# A nanobody against a viral sulfotransferase domain

The target is a sulfotransferase domain-containing protein from a viral metagenome. All structures and changes in binding described here come from a computational model that judges predicted interfaces, not from measurement.

Target sequence: MYIHLNLLGPYNSGTNIINNLLIKSFNDEIKYEGTIHIWKHSINLKDIEKSIKNNKDTLFVVVYRPLYSWFKSMEKEKYDIIWDKKIDSEITFSKIKFKNIIELYEEYYRMYKYLIETYENVICLEYYKICDINISYNYITQKVKPFNIDLLDTDSYNKILNTRSKKHGYPVNNSQEALDKKKILDEEQQEDFPINYDIVNFYEEEI

Starting nanobody: EVQLVESGGGVVQPGGSLRLSCVASRIISSIKVMAWYRQTPGNQRDWLATIFLSGSTNYADSVKGRFTVSRDNAKNTVYLQMNSLRPEDTALYYCRDVLRGYWGQGTLVTVSS

In silico complex, binder last:
Amino acid sequence: MYIHLNLLGPYNSGTNIINNLLIKSFNDEIKYEGTIHIWKHSINLKDIEKSIKNNKDTLFVVVYRPLYSWFKSMEKEKYDIIWDKKIDSEITFSKIKFKNIIELYEEYYRMYKYLIETYENVICLEYYKICDINISYNYITQKVKPFNIDLLDTDSYNKILNTRSKKHGYPVNNSQEALDKKKILDEEQQEDFPINYDIVNFYEEEI
Amino acid sequence: EVQLVESGGGVVQPGGSLRLSCVASRIISSIKVMAWYRQTPGNQRDWLATIFLSGSTNYADSVKGRFTVSRDNAKNTVYLQMNSLRPEDTALYYCRDVLRGYWGQGTLVTVSS
């Protein structure tokens, strides 16, 4: 059986890197065509739901990236979003106004939570677990095997992961930086722009 | 708050059978995609079988033909029927809500003469 992939995630969530990693890491029987059923950065729930319902042979893959690291990436490249790059400032995306970038993030991941809970062909992959070469192969294997999807062998997979890391200056690690980012999010919840920890608790799986 | 509880593990002779159960708490509104895994000491959890809401199933090659996954949606329960058990099937067996990422605590199966 052939299966298609459709990535979902905000700008800068790592959807392009992860998509390319996954396409190269599955055998030739997985087809990720240029035929994207829905734009990966869409925030339109009705359109996404229609695509999921109409494409039951497609695995929809949400990419989760923690708020702090995502915010820092958005500061570097905001694309077509109308935003002055300040955490507390109004932001406009897809003609929708959000009070701040945290609200945009929460809207995306609240929508994705609903999709994961409602449909059986929507999964989530955590960006930093994919990036950690020590756990990535096993993590992905545990997530995709239930859907009858096999990866290449460990050595081939890790070569693909390391090649992208070197060419893009992108660290593959379970770093203190990731821990520090989570601590900053916790502090901000108490004082400035608290994130809804129901979202964090849902997405950050225990191993 | 969310809990998956496995049961039915035990000691069995080679060639024997066991039936495992996984009950999801009522806080999980409905189970969608459920899977069974097993783990031996020092190793990762290996996927064994999946059951979808539709009743469709997938199996790992190592258990195909010997293990059968089934579901009872009214009881929010998934089963793993294990037949023709071998010593290498000795492991801690876990159920998982694949989409939500929840794991049970596991139930031990020992296949020994």
């Amino acid at each position: 059986m052939y299966i298609h992939l459709n990535l979902l995630g905000p700008y800068n969530s790592g959807t392009n890197i992860i998509n390319n990693l996954l396409i190269k890491s599955f055998n030739d029987e997985i087809k990720y065509e240029g035929t994207i059923h829905i734009w990966k950065h869409s925030i339109n729930l009705k359109d996404i739901e229609k695509s999921i319902k109409n494409n039951k042979d497609t695995l929809f893959v949400v990419v989760y990236r923690p708020l702090y690291s995502w915010f820092k990436s958005m500061e570097k490249e905001k694309y077509d979003i109308i935003w002055d790059k300040k955490i507390d400032s109004e932001i406009t995306f897809s003609k929708i106004k959000f009070k701040n970038i945290i609200e945009l993030y929460e809207e995306y991941y609240r929508m994705y939570k609903y999709l994961i809970e409602t449909y059986e062909n929507v999964i989530c992959l955590e960006y930093y677990k994919i990036c950690d070469i020590n756990i990535s192969y096993n993590y992905i294997t545990q997530k995709v095997k239930p859907f009858n999807i096999d990866l290449l062998d460990t050595d081939s997979y890790n070569k693909i992961l390391n090649t992208r890391s070197k060419k893009h200056g992108y660290p593959v690690n379970n770093s203190q930086e990731a821990l520090d980012k989570k601590k900053i999010l916790d502090e901000e919840q108490q004082e400035d722009f608290p994130i809804n920890y129901d979202i964090v608790n849902f997405y950050e799986e225990e191993i | 708050e969310v809990q998956l509880v496995e049961s039915g593990g035990g000691v069995v002779q080679p060639g024997g059978s066991l039936r495992l159960s996984c009950v999801a708490s009522r806080i999980i509104s409905s189970i969608k995609v459920m899977a069974w895994y097993r783990q031996t000491p020092g190793n990762q959890r290996d996927w064994l079988a999946t059951i979808f809401l539709s009743g469709s199933t997938n199996y790992a090659d190592s258990v195909k033909g010997r293990f059968t996954v089934s579901r009872d949606n009214a009881k929010n329960t998934v089963y793993l029927q294990m037949n023709s058990l071998r010593p290498e099937d000795t492991a801690l067996y876990y159920c998982r809500d694949v989409l939500r990422g929840y794991w049970g605590q596991g139930t031990l199966v020992t296949v020994s003469s």

Residues are numbered sequentially along each chain, not by an antibody scheme.

The starting design gathers around the target's Pro146–Phe147 loop. Binder Thr50 and Asn58 hydrogen-bond to the proline's backbone, while binder Trp47, Phe52 and Val98 lie against the loop. Target Glu120, in a second loop, meets binder Val33, Phe52, Leu53 and Leu99. The framework's Tyr37 and Gln44 reach a target helix at Gln142 and Asn138, and Arg96 in CDR3 forms a salt bridge with target Glu205, close to the like charge of target Lys143.

## Phe52→His, Asn58→Leu and Arg96→Thr

The variant combining Phe52→His, Asn58→Leu and Arg96→Thr is far less likely to bind than the starting design, by the model. No reliable placement emerges. The substitutions put a more polar ring beside target Phe147 and remove the side chains that bond to target Pro146 and Glu205. Any of these could be responsible, and none is kept.

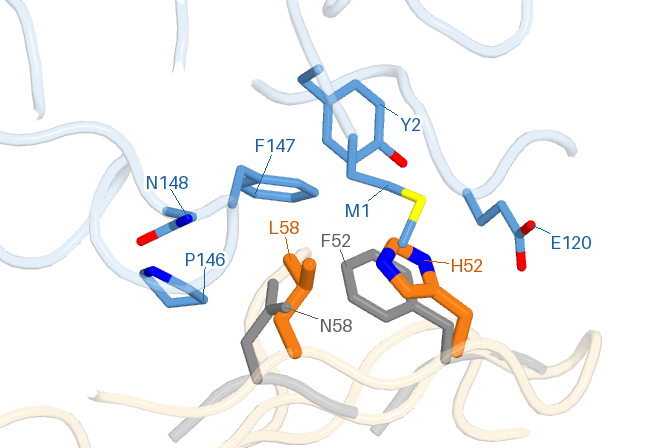
Phe52→His and Asn58→Leu near target Glu120, Pro146 and Phe147, with old side chains in gray, new ones in orange and target residues in blue. Here and below, any dashes link polar atoms that lie close in one sampled model; only those that persist from model to model count as bonds in the text.

## Ser29→Val, Ser30→Ile and Leu99→Lys

Together, Ser29→Val, Ser30→Ile and Leu99→Lys are expected to reduce affinity sharply, so the starting design remains the current lead. Neither CDR1 serine has a stable contact, whereas Leu99 rests against target Glu120. Lysine might seem a natural partner for glutamate, but partly burying its charge may be costly. The variant's position is too uncertain to tell.

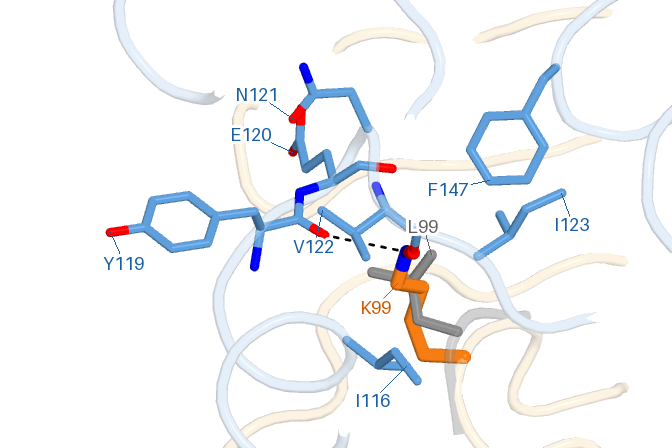
Leu99→Lys among target Ile116, Glu120, Val122 and Ile123.

## Val33→Ala, Arg96→Pro and Leu99→Pro

With Val33→Ala, Arg96→Pro and Leu99→Pro, the model finds binding much less likely and settles on no clear complex. Alanine offers less surface to target Glu120, and the arginine that pairs with target Glu205 is gone. Two prolines may also distort CDR3. The current lead stands.

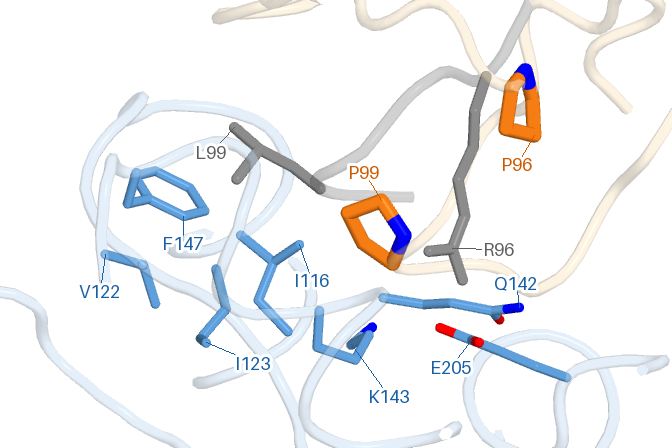
Leu99→Pro and Arg96→Pro, overlaid on the earlier design's pose, near target Ile123, Lys143 and Glu205.

## Leu99→Thr

On its own, Leu99→Thr in CDR3 is expected to enhance affinity. Threonine lies against target Glu120 as leucine did, while binder Gln44 loses its hydrogen bond to target Asn138. These contacts do not explain the gain, though a smaller, uncharged polar side chain may suit this loop. The variant becomes the current lead.

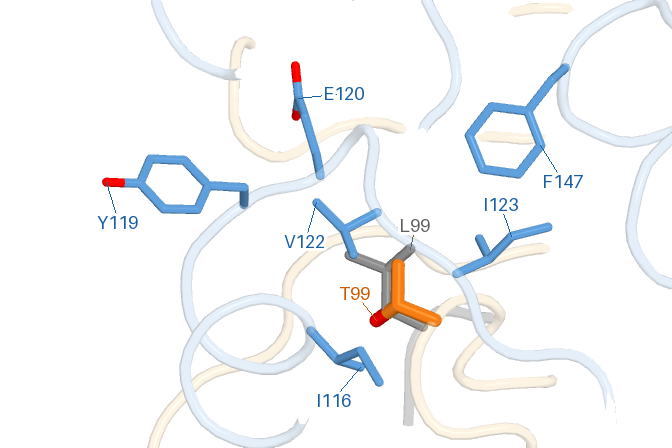
Leu99→Thr beside target Tyr119, Glu120 and Val122.

## Thr50→Glu

The CDR2 substitution Thr50→Glu makes binding far less likely than for the current lead, by the model, and is dropped. Threonine both touches target Pro146 and donates a hydrogen bond to its backbone. Glutamate is longer and, when charged, cannot donate that bond, which plausibly explains why no convincing complex appears.

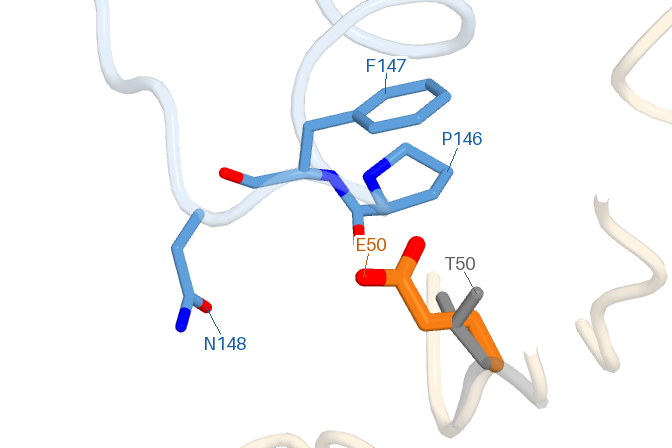
Thr50→Glu, superimposed on the earlier design's pose, with target Pro146, Phe147 and Asn148.

## Asn58→Leu and Val98→Ile

Pairing Asn58→Leu with Val98→Ile is expected to reduce affinity, and neither is retained. Leu58 gives up the hydrogen bond to target Pro146 in exchange for contact with target Phe147 and Asn148. Ile98 keeps valine's partners, target Pro146 and Phe147, while binder Lys32 loses touch with target Thr118. The missing hydrogen bond is a reasonable suspect, but the pair does not isolate it.

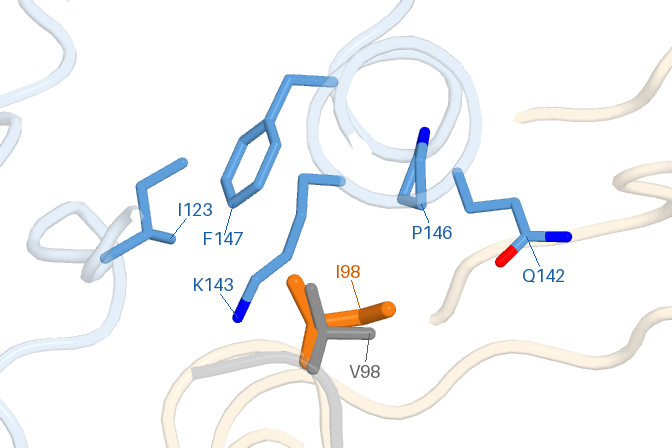
Val98→Ile near target Lys143, Pro146 and Phe147.

## Val33→Ile, Phe52→Leu and Gly101→Glu

A variant carrying Val33→Ile, Phe52→Leu and Gly101→Glu is much less likely to bind, by the model, which cannot place it reliably. In the current lead, Phe52 spans target Tyr2, Glu120 and Phe147, and leucine may fill that space poorly. Glutamate near target Lys143 could be attractive, but does not rescue the combination. All three are set aside.

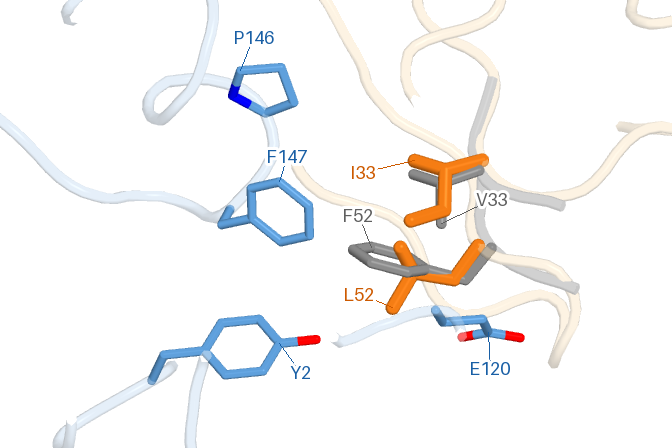
Phe52→Leu and Val33→Ile with target Tyr2, Glu120 and Phe147.

## Thr50→Leu, Arg100→Tyr and Tyr102→Thr

Thr50→Leu, Arg100→Tyr and Tyr102→Thr are jointly expected to reduce affinity greatly, leaving the current lead in place. Binder Arg100 only grazes target Ile116 and Glu117, as binder Tyr102 does target Phe202. Suspicion therefore falls on losing the Thr50 hydroxyl that bonds to target Pro146, although there is no dependable structure to check.

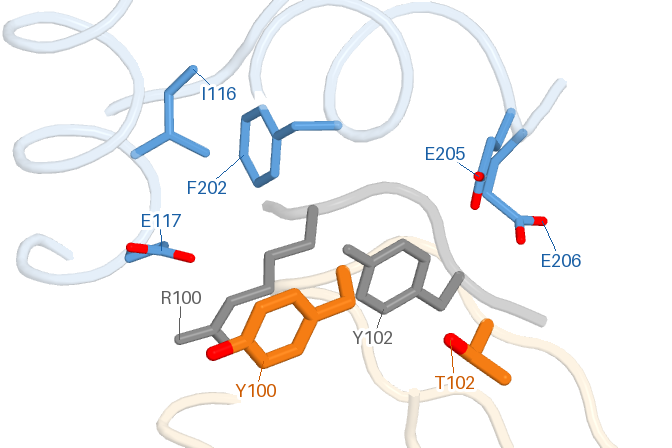
Arg100→Tyr and Tyr102→Thr near target Ile116, Glu117 and Phe202.

## Asn58→Gln

After Asn58→Gln in CDR2, the model rates binding far less likely, and asparagine stays. Glutamine keeps the amide that bonds to the backbone of target Pro146 but carries it one methylene farther out, and the complex is no longer well defined. This suggests that reach matters here as well as polarity.

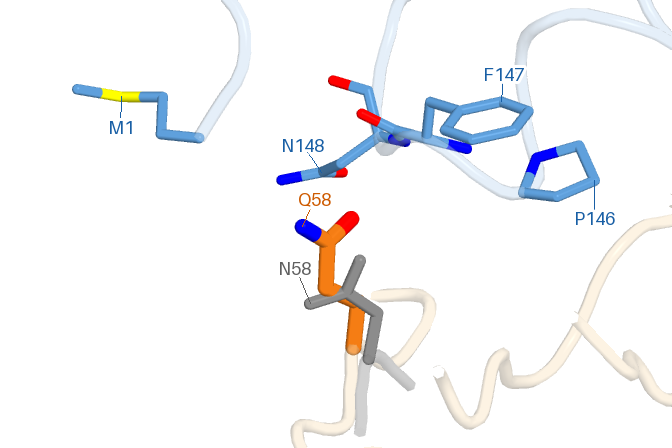
Asn58→Gln beside target Pro146, Phe147 and Asn148.

## Ser30→Ile and Gly101→Asn

Combining Ser30→Ile with Gly101→Asn makes the nanobody more likely to bind, by the model. Where glycine only brushes target Lys143, Asn101 hydrogen-bonds to it and lies against target Glu205. A neutral amide is well suited to sit near opposite charges. Elsewhere, binder Lys32 gains contact with target Tyr119 and Glu120, and the backbone of binder Leu53 loses its bond to that glutamate.

Binder position 30 has no lasting contact before or after, so Asn101 is the likelier contributor, though it is not tested alone. Both join Thr99 in the current lead.

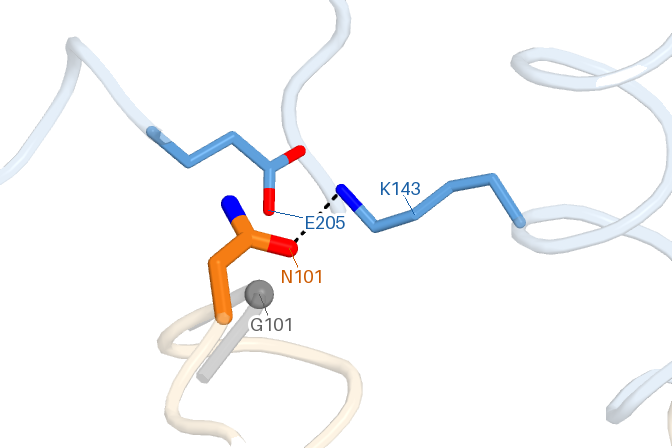
Gly101→Asn with target Lys143 and Glu205.

## Asn101→Phe

The single substitution Asn101→Phe is expected to reduce affinity steeply, and the current lead keeps Asn101. The model finds no trustworthy arrangement. A phenyl ring cannot replace the hydrogen bond to target Lys143, and is probably too bulky and nonpolar for the site beside target Glu205.

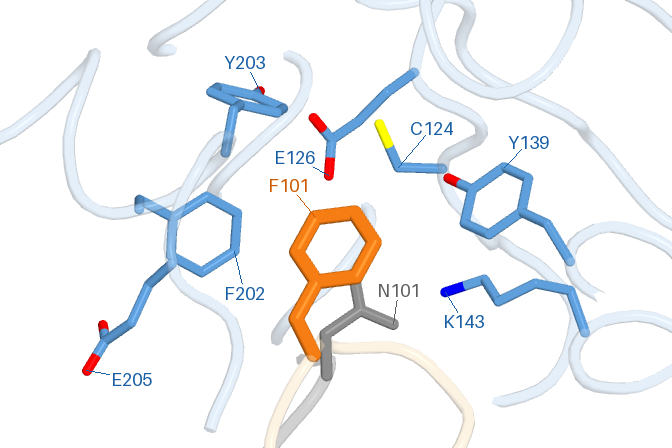
Asn101→Phe among target Lys143, Phe202, Tyr203 and Glu205.

## Val33→Ile, Phe52→Asp and Ser54→Pro

Introducing Val33→Ile, Phe52→Asp and Ser54→Pro leaves binding much less likely, by the model, with the docking unresolved. Binder Val33 and Phe52 both press against target Glu120 and Phe147, and Ser54 skims that glutamate. Aspartate would replace an aromatic surface with a potentially repulsive charge, while proline may strain CDR2. None is carried forward.

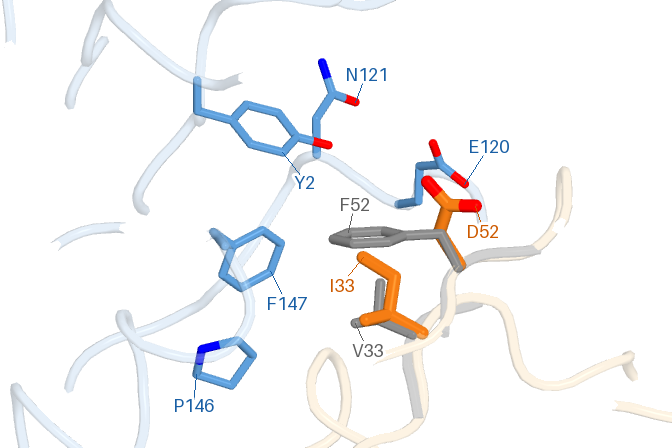
Val33→Ile and Phe52→Asp, laid over the earlier design's pose, near target Tyr2, Glu120 and Phe147.

## Lys32→His, Thr50→Leu and Asn58→Trp

For Lys32→His, Thr50→Leu and Asn58→Trp, a large reduction in affinity is expected, and the current lead is unchanged. Binder Lys32 bonds to the backbone of target Glu117 and runs along target Thr118 to Glu120, a reach histidine may lack. The other substitutions remove both side chains that bond to target Pro146. Without a credible complex, these effects cannot be weighed.

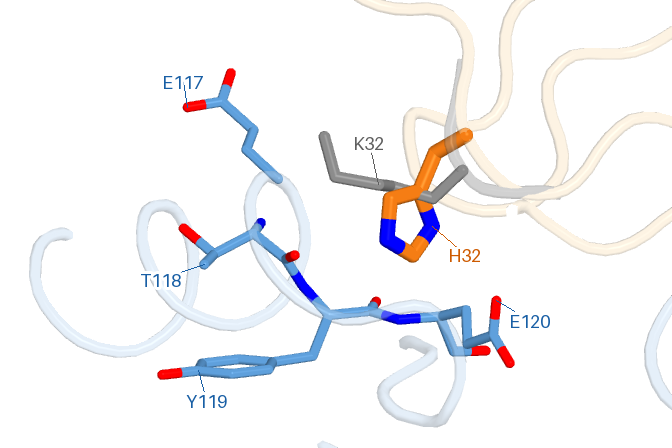
Lys32→His, placed on the earlier design's pose, beside target Glu117, Thr118, Tyr119 and Glu120.

## Lys32→Val and Phe52→Trp

The variant with Lys32→Val and Phe52→Trp is far less likely to bind, by the model, and is discarded. Val32 still touches target Tyr119 and Glu120 but loses Thr118 and the bond to Glu117. Trp52 keeps target Glu120 and Phe147 and trades Tyr2 for Pro146.

That proline loses its hydrogen bonds from binder Thr50 and Asn58 and its contact with binder Ala35, perhaps because the larger ring intrudes. Restored hydrogen bonds from binder Gln44 and Leu53, and a salt bridge from binder Arg100 to target Glu117, do not compensate.

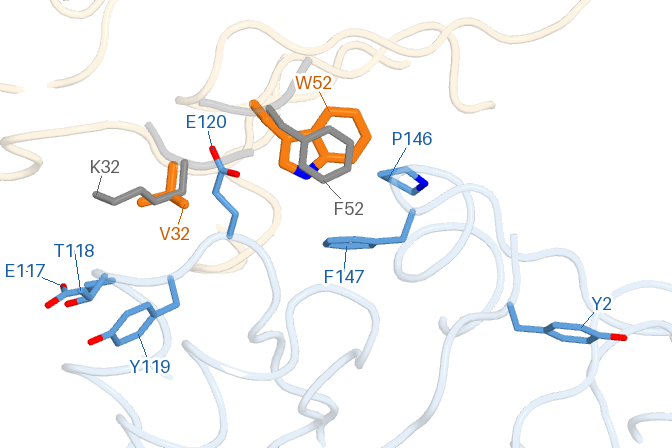
Lys32→Val and Phe52→Trp with target Glu117, Glu120, Pro146 and Phe147.

## Lys32→Gly, Ser54→Ile and Asn101→Arg

Taken together, Lys32→Gly, Ser54→Ile and Asn101→Arg are expected to reduce affinity severely, so the current lead holds. Glycine removes the side chain lying along target Glu117 to Glu120, and arginine brings positive charge toward target Lys143, despite the nearby Glu205. Either might contribute, but the binding geometry is uncertain.

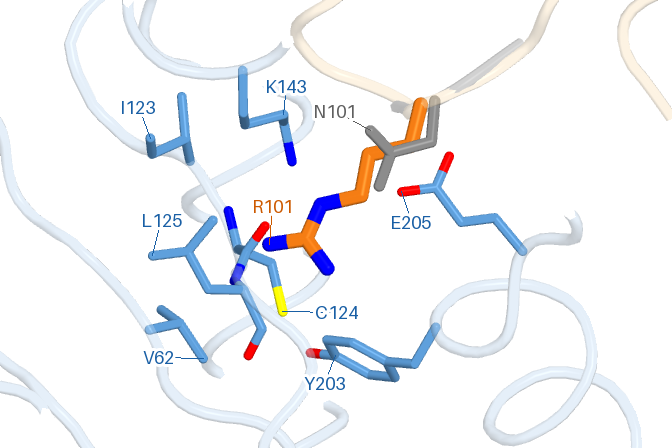
Asn101→Arg, overlaid on the earlier design's pose, near target Lys143, Tyr203 and Glu205.

## Ser54→Asn, Ser56→Asn and Thr99→Asn

As a group, Ser54→Asn, Ser56→Asn and Thr99→Asn are expected to enhance affinity, and all enter the current lead. Thr99 by now makes only glancing contacts, whereas Asn99 hydrogen-bonds to the backbone of target Glu120 and Val122. Neither new CDR2 asparagine engages the target consistently, and binder Lys32 loses contact with target Tyr119. The new bonds are the most plausible source of the gain, though no variant isolates them.

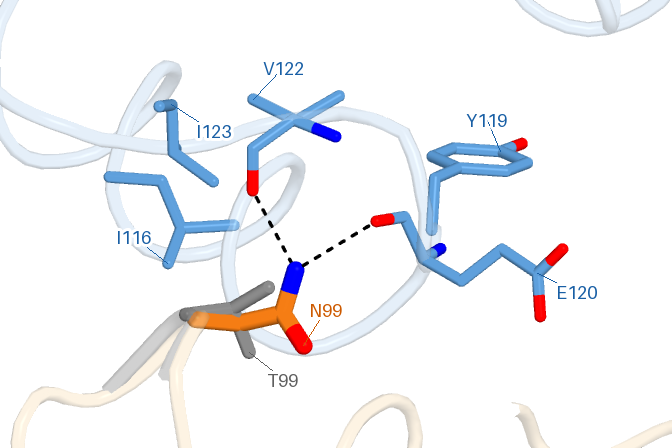
Thr99→Asn beside target Glu120, Val122 and Ile123.

## The resulting design and what the target wants

That variant is the best overall and, by the model, far more likely to bind than the start. It carries Ser30→Ile, Ser54→Asn, Ser56→Asn, Leu99→Asn and Gly101→Asn, and its interface is predicted with confidence.

Final nanobody: EVQLVESGGGVVQPGGSLRLSCVASRIISIIKVMAWYRQTPGNQRDWLATIFLNGNTNYADSVKGRFTVSRDNAKNTVYLQMNSLRPEDTALYYCRDVNRNYWGQGTLVTVSS

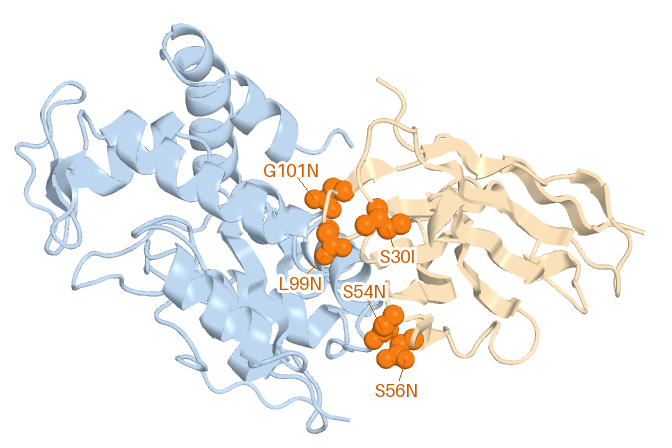
The whole final complex, with the target in pale blue, the binder in pale orange and side chains that differ from the start as orange spheres.

The predictions favor preserving the fit around target Pro146 and Phe147. Binder Thr50 and Asn58 supply short hydrogen-bond donors, surrounded by nonpolar contacts from binder Val33, Ala35, Trp47, Phe52 and Val98. Farther out, the binder retains Lys32 against target Glu117, Tyr37 against target Gln142 and Arg96 against target Glu205. Every variant altering binder Lys32, Val33, Phe52 or Arg96 fares much worse, though always alongside other substitutions.

In CDR3, the predictions favor compact, neutral polar side chains: asparagine at 99 for the backbone of target Glu120 and Val122, and at 101 for target Lys143 and Glu205. They argue against glutamate at binder position 50, even a slightly longer amide at 58, and phenylalanine at 101. On the weaker evidence of combined substitutions, they also discourage leucine at 50 or 58, charges at 99 or 101, and prolines in CDR2 or CDR3.